# Designing a minibinder for a beta-barrel assembly-enhancing protease

The binder covered a patch near the C-terminal end of its target, a beta-barrel assembly-enhancing protease from Hyphomicrobiales. There, a helix ran into a phenylalanine-rich loop and another short helix. The 66-residue minibinder met this surface with two helices of its own.

Target sequence: MPKPPPPPSAHRGQAPSPALQRAALALQMGQFAEAERLAGELLKASRTDAGAATILARALLAQNRGAEAIAPLERIARRLEDAGVETLLGAALGGAGRGREAIELLRKTIARRPPFFPAFQELAGQLSAAGRLDEAIGVIEDALGLAPGAVELQLSLARLVLQRNERGRARDLLEKARTAAPGHPEILTTLARVLLLDGNYAGAADLYRQVLALRPDDAMTRADFSACLLEMGDRAAGEANLRLALRGRPHMIGRTTHALAKSSHGRFFFRPSAFAKFLSEP

Starting binder: MSIKEELLASLKELTEMAKKATNKEEAENVLFFYESAKVLYEKNGLDFGEEKDYIRFFRDFKKKWQ

In silico complex, binder last:
């Protein structure tokens, strides 16, 4: 029985196949190994399936295996001028230590119209990683010229200018972004970092608490919240929250140990094993 | 043992843990423990800059796992 032909205008109005839908769902659910397996099967059937290549690339990038995404993405990029594919290719190149190539590619991608703003963010990230912070800031400023109210671009710029120690500018950008998106977790956590730099641990803790109300299983935010509590002298609550961040997450042992050791009111242990034992106690 | 001797023993333990690391998650934990050791040096008034062999080792280790 012959395979059904692909739809003639596959890029618009196309219903994804059930197989593509399953791969996309696996990716959305954070099942990266499964998403990779499903997308790989689709690519075996069609090497130029841009949807499958995109899912594969995102799954590989989430697993820190970006180098493996380069060949499938290049195949699509040779046939199709697609800013989304090019942005993922740039990310894959950067992850493979090929940042110069990523920057060169992404400069072309951001010139395309209509603008694809994730490409501006990816380029800024690659420039920042290369130590070219002023250029990264300029890229996001250009993007904001095209989309002045874009919250994600305001957040990106705030993070970059904060790296340049422009705390006042970062705060102004974050407060503007917060007005437009009051419960945005990354705006709240970034603003909390500004408050920490100003020594306002209570303010930072309040923002982290708001994030944890929305994402109670966010172990990274819980560790940052715990660090604030420890700096404020609330040792019992800080240590309890460090244990919560560690529970069921052995990869968090180093970060939670460091938070305890670094704190002005933390506990003093000489050995990593002693920190680990202490934090593993009920 | 003196405080410095205890911290040097901890750094030695960390180098053995680093040699055993087989994935990025394990390496990241080792690097956090290393940062903790640096903090403990500072809190005890010790000059971590004197530990040049450990500094070089963990700088190379960090590059390996980036």
């Amino acid at each position: 029985m012959p395979k059904p032909p692909p739809p003639p205008s596959a890029h618009r109005g196309q219903a994804p196949s059930p197989a593509l839908q399953r791969a996309a769902l696996a990716l959305q659910m954070g099942q990266f190994a499964e998403a990779e397996r499903l997308a790989g099967e689709l690519l075996k059937a069609s090497r130029t399936d841009a949807g499958a290549a995109t899912i594969l690339a995102r799954a590989l990038l989430a697993q820190n295996r970006g180098a493996e995404a380069i060949a499938p993405l290049e195949r699509i990029a040779r046939r199709l001028e697609d800013a989304g594919v090019e942005t993922l290719l740039g990310a894959a190149l950067g992850g493979a230590g090929r940042g110069r190539e990523a920057i060169e590619l992404l400069r072309k991608t951001i010139a395309r119209r209509p603008p694809f703003f994730p490409a501006f963010q990816e380029l800024a990230g690659q420039l920042s990683a290369a130590g070219r912070l002023d250029e990264a800031i300029g890229v996001i400023e250009d993007a904001l010229g095209l989309a002045p109210g874009a919250v994600e671009l305001q957040l990106s710029l705030a993070r970059l200018v904060l790296q340049r120690n422009e705390r006042g500018r970062a705060r102004d950008l974050l407060e503007k972004a917060r007005t437009a998106a009051p419960g945005h977790p990354e705006i709240l956590t970034t603003l909390a970092r500004v408050l920490l730099l100003d020594g306002n641990y209570a303010g930072a803790a309040d923002l982290y608490r708001q994030v944890l109300a929305l994402r109670p299983d966010d172990a990274m935010t819980r560790a940052d919240f715990s660090a604030c509590l420890l700096e404020m002298g609330d040792r019992a609550a800080g240590e309890a929250n460090l244990r919560l961040a560690l529970r069921g997450r052995p990869h968090m042992i180093g970060r939670t140990t460091h938070a305890l050791a670094k704190s002005s009111h933390g506990r003093f242990f000489f050995r990593p094993s002693a920190f680990a034992k202490f934090l593993s106690e009920p | 043992m003196s405080i410095k001797e205890e911290l040097l023993a901890s750094l030695k333990e960390l180098t053995e843990m680093a040699k055993k690391a087989t994935n990025k998650e394990e390496a990241e934990n080792v690097l956090f423990f290393y940062e903790s050791a640096k903090v403990l040096y500072e809190k005890n008034g010790l000059d971590f800059g004197e530990e040049k062999d450990y500094i070089r080792f963990f700088r190379d280790f960090k590059k390996k796992w980036q």

All structures were predictions, and every binding outcome was computed from them, not measured. Below, residues numbered 250 and higher belong to the target, and the rest to the binder.

1. F33Q with S36N was expected to hurt binding. Phe33, on the binder's second helix, had rested against Ile253, Gly254, Thr257 and Pro272, while Ser36 only grazed the target helix. The mutant could not be placed reliably. Putting a polar amide on that largely nonpolar patch may have been costly, though Asn36 could also have contributed.

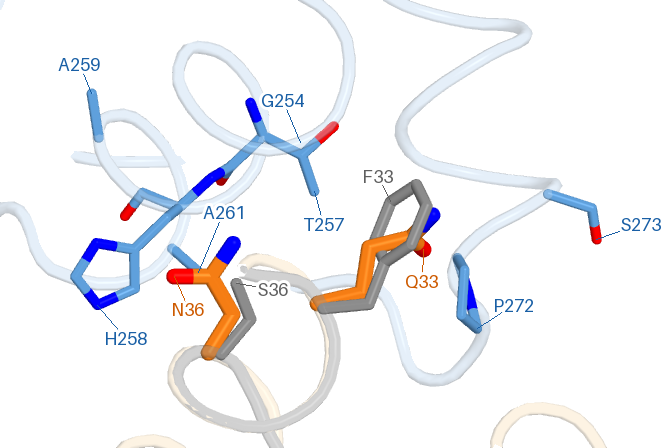
F33Q and S36N overlaid on the earlier pose near Gly254, Thr257, His258 and Pro272, with old side chains gray, new ones orange and target residues blue. Only one of the repeated predictions is pictured each time, with dashes for its possible hydrogen bonds; the text follows the consensus of the predictions, so the two can differ.

2. With E13S, computed binding went down. Glu13, on the first helix, had formed a salt bridge with Arg271, and without it no dependable pose emerged. Serine is short and uncharged, so it probably could not reach across to the target.

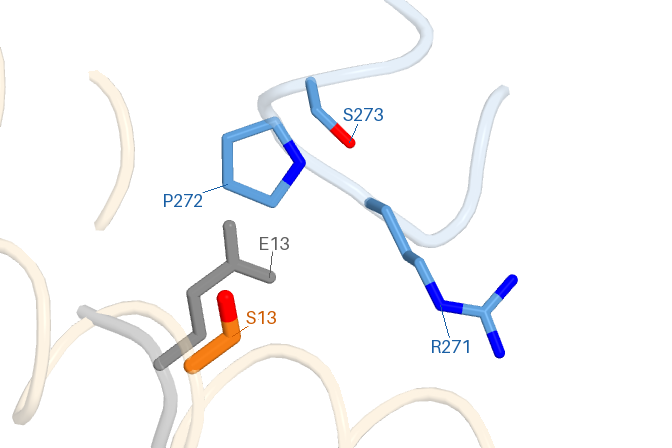
E13S beside Arg271, Pro272 and Ser273.

3. Pairing E6I with F32L also lowered computed binding. Glu6 had touched Phe270, and the ring of Phe32 had lain across Gly254, Arg255 and His258. The mutant's position was uncertain. Leucine may have covered that stretch less well than a flat ring, but the two mutations could not be separated.

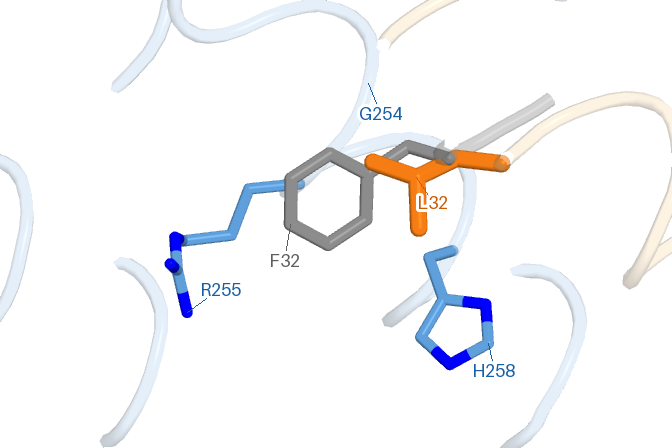
F32L with Gly254, Arg255 and His258.

4. F32N and F33P together were expected to hurt. They removed both rings lying on the target helix, and no convincing complex was predicted. Asparagine offers little nonpolar surface, and proline tends to disrupt a helix, so either could have been responsible.

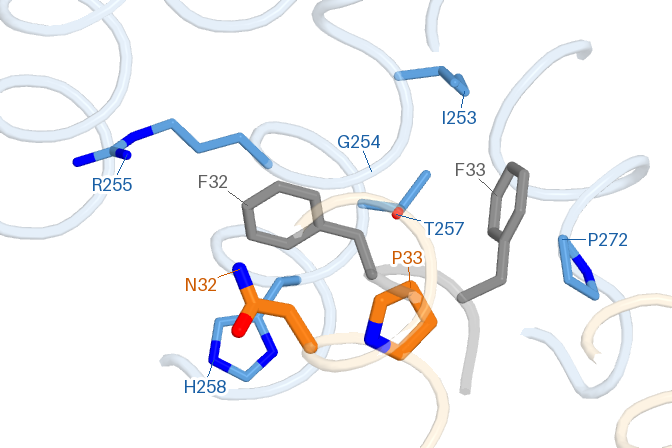
F32N and F33P facing Ile253, Gly254, Arg255, Thr257, His258 and Pro272.

5. L7I plus E35Y left computed binding about level. Position 7 shifted from Phe270 to Phe269, and Tyr35 leaned on His258, which glutamate had only brushed. Glu13 gained contacts with Pro272 and Ser273, while the binder's Ile3, Glu6 and Ser10 lost theirs with Phe270. Gains and losses seemed to cancel, and the starting sequence remained the best design so far.

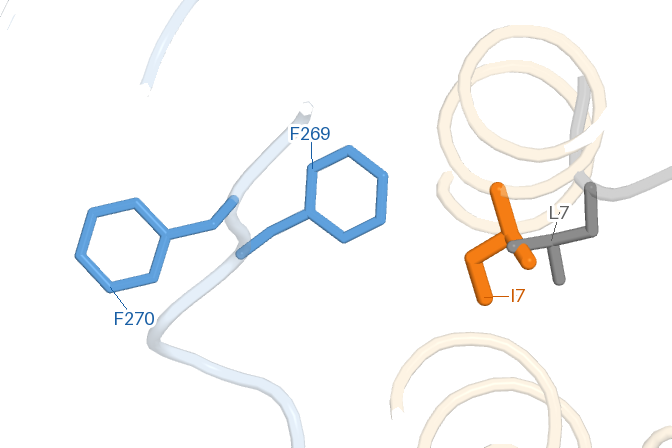
L7I next to Phe269 and Phe270.

6. Computed binding fell with S10W and V39A. Ser10 had hydrogen-bonded to the Phe270 backbone and touched Arg271, and Val39 had packed against Lys262. No reliable pose was found. Tryptophan may have been too bulky so near the loop, or alanine too short to reach the lysine.

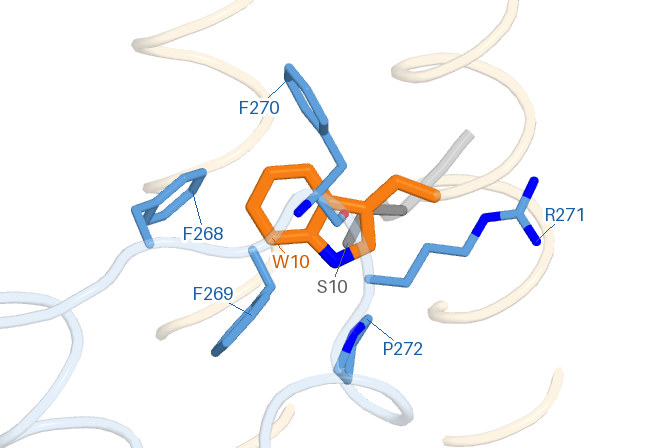
S10W among the target residues from Phe268 to Pro272.

7. S10G with F33L was expected to help, and both were carried forward. Gly10 gave up serine's hydrogen bond and barely met the loop. Leu33 kept Gly254, Thr257 and Pro272 but not Ile253. Meanwhile, Glu13 gained a hydrogen bond to the Ser273 backbone and a contact with Pro272, which the binder's Leu14 lost. The smaller side chains may have let the first helix settle differently.

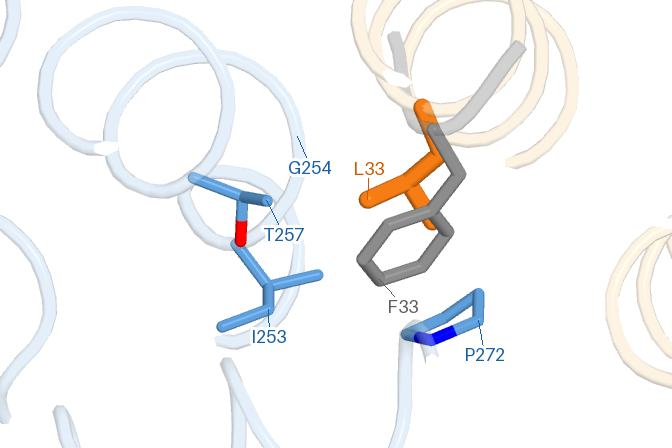
F33L with Ile253, Gly254, Thr257 and Pro272.

8. E6T and E13A sent computed binding sharply down. In the best design so far, Glu6 touched Phe270 and formed a salt bridge with Arg271, while Glu13 hydrogen-bonded to both the backbone and side chain of Ser273. The mutant had no trustworthy pose. Alanine could make neither hydrogen bond, and threonine could not form the salt bridge, so both losses may have mattered.

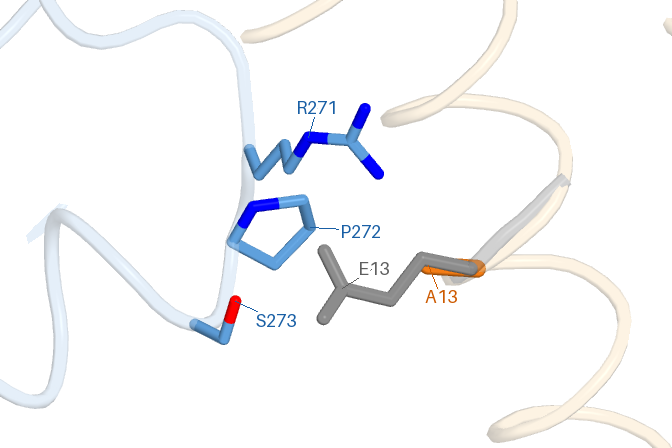
E13A overlaid on the earlier pose, near Arg271, Pro272 and Ser273.

9. I3V with E13Q was expected to hurt. Position 3 merely grazed Phe270 before and after. Gln13 kept both hydrogen bonds to Ser273 but packed only against Pro272. Elsewhere, the binder lost a salt bridge from Glu28 to Arg255 and a hydrogen bond from Ser36 to His258. Glutamate's charge may have mattered, though Val3 was not tested separately.

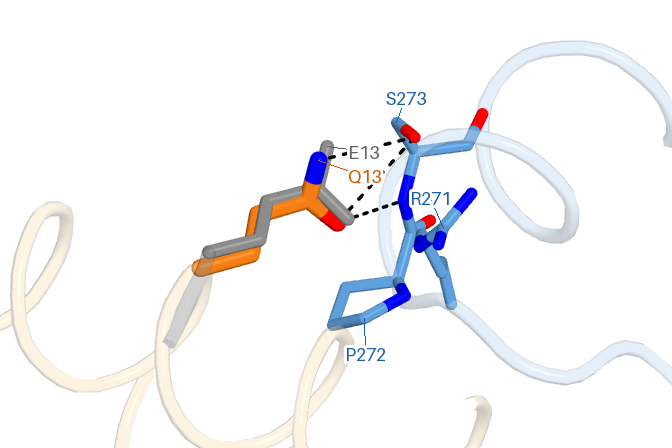
E13Q alongside Arg271, Pro272 and Ser273.

10. Computed binding went up with E6N and A9L, giving a new best design so far. Asn6 still touched Phe270 but lacked the salt bridge to Arg271, and Ser36 lost a hydrogen bond to His258. Leu9, however, packed against Arg271, which alanine had scarcely reached. Arginine has a nonpolar stem, and covering it may have outweighed those losses.

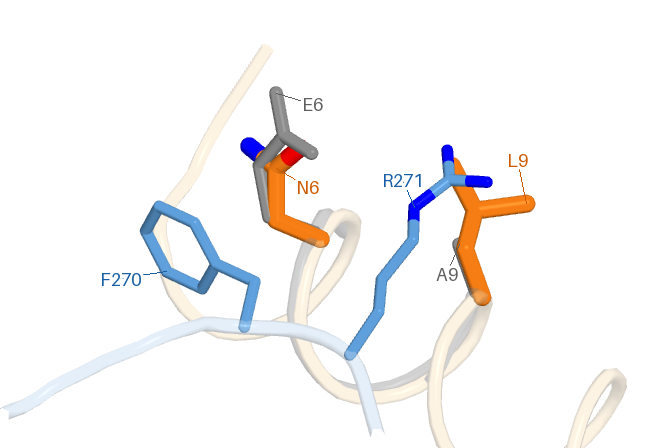
E6N and A9L beside Phe270 and Arg271.

11. On its own, N44F lowered computed binding. Asn44 had touched Phe268, and the new ring reached Phe270 as well. But Glu13 lost its contact with Pro272, and the binder's Lys43 lost a hydrogen bond to the Lys262 backbone. The extra bulk may have nudged the binder away from better interactions.

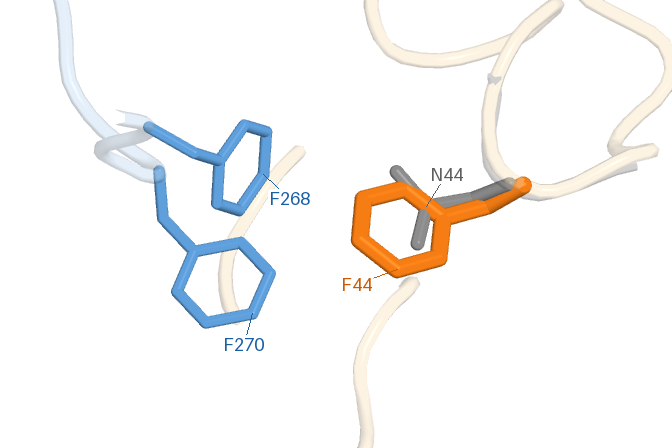
N44F with Phe268 and Phe270.

12. E13M and S36E were expected to hurt badly. Glu13 had held Ser273, and Ser36 had packed against His258 and hydrogen-bonded to its backbone. The mutant could not be positioned with confidence. Methionine has the length but not glutamate's hydrogen-bonding oxygens, and Glu36 may have been too large for its spot.

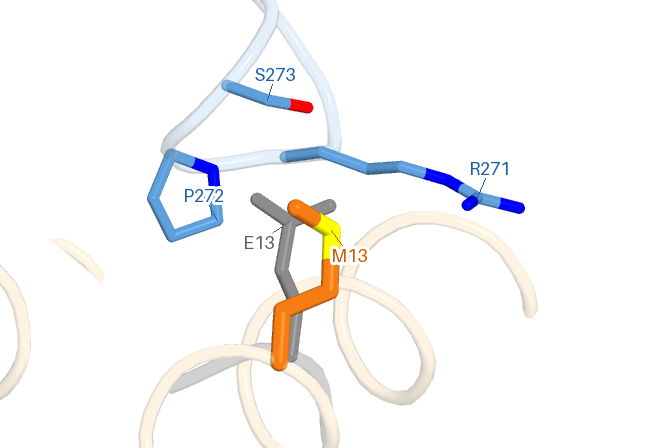
E13M overlaid on the earlier pose, beside Arg271, Pro272 and Ser273.

13. F32W raised computed binding and was kept. Tryptophan lay on the same Gly254, Arg255 and His258 as phenylalanine had, and Val39 regained its contact with Lys262. Glycine leaves an open spot on a helix, which the broader ring probably covered more fully. That reading also fitted the poorer mutants carrying leucine or asparagine here.

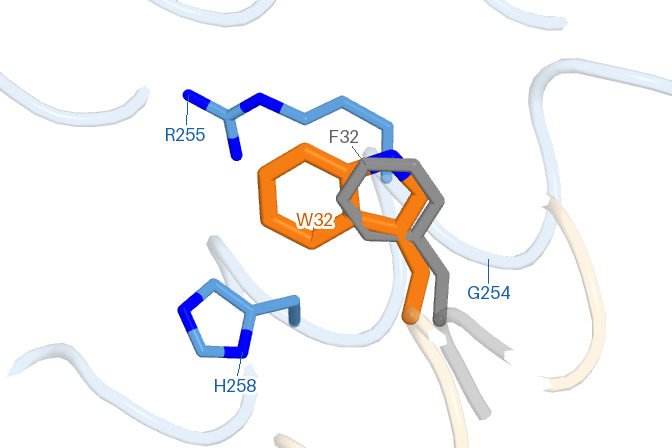
F32W against Gly254, Arg255 and His258.

14. With L14F and E35P, computed binding dropped steeply. Leu14 had only skimmed Pro272, as Glu35 had His258, so lost contacts explained little. No reliable pose emerged. Proline may have distorted the second helix, or Phe14 may have crowded its neighbors.

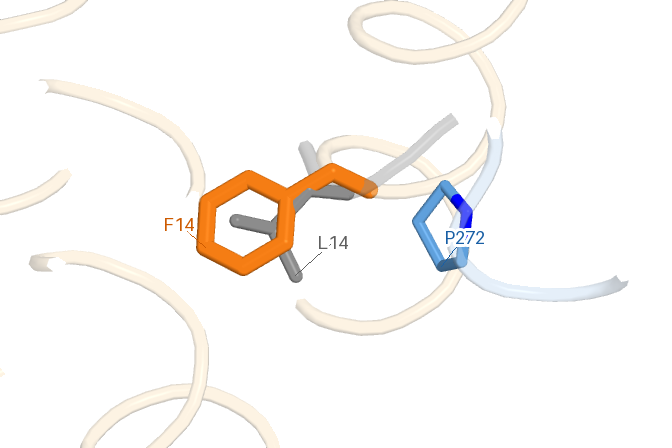
L14F near Pro272.

15. E25A together with S36T was expected to help, and both were retained. Ala25 largely withdrew from His251. Thr36 still packed against His258 but lost the hydrogen bond to its backbone. The binder's Met17 now reached Pro272, and its Asn29 gained contact with Ile253 and a hydrogen bond to the Pro250 backbone. The second helix may have seated more snugly, though neither mutation could be credited alone.

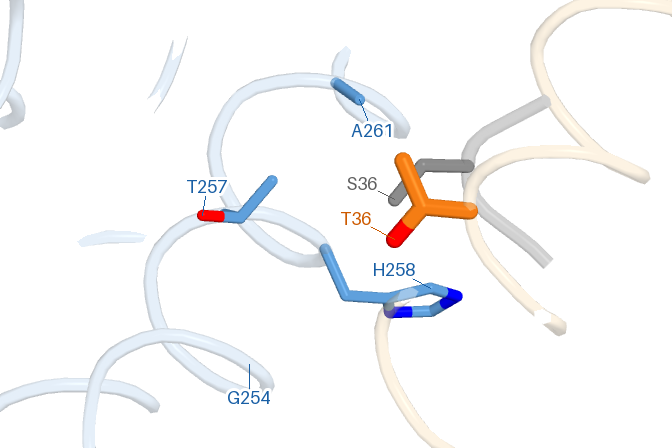
S36T with Gly254, Thr257, His258 and Ala261.

That last mutant was the best overall, carrying E6N, A9L, S10G, E25A, F32W, F33L and S36T. It had a confidently modelled interface, and its predicted binding was far better than the starting design's.

Final binder: MSIKENLLLGLKELTEMAKKATNKAEAENVLWLYETAKVLYEKNGLDFGEEKDYIRFFRDFKKKWQ

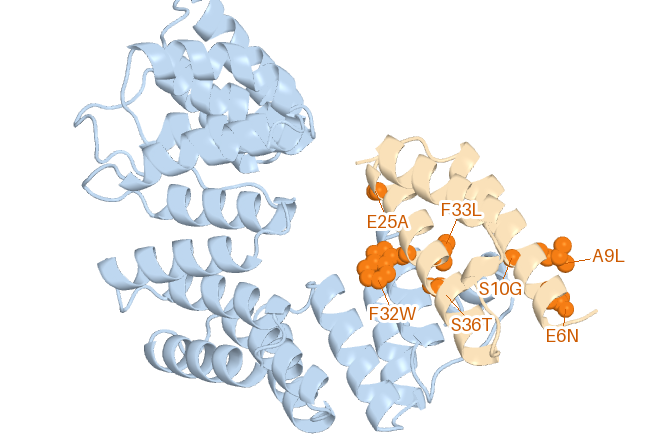
The final complex, with the target pale blue, the binder pale orange and mutated side chains as orange spheres.

On the binder's first helix, the predictions favored glutamate at 13, hydrogen-bonded to Ser273; every mutant that replaced it fared worse. Asn6 and Leu7 lay on Phe270, Leu9 on Arg271 and Met17 on Pro272, with a very small residue at 10.

On the second helix, they favored a broad aromatic ring at 32 over Gly254, Arg255 and His258, a nonpolar leucine at 33, and a compact threonine at 36. Asn29 and Lys43 hydrogen-bonded to the target's backbone, while Val39 met Lys262 and Leu40 covered Phe268 and Phe275.

The predictions argued against phenylalanine at 44. More tentatively, since these came in paired mutations, they disfavored proline in the second helix, polar residues at 32 or 33, and bulk at 10 or 36.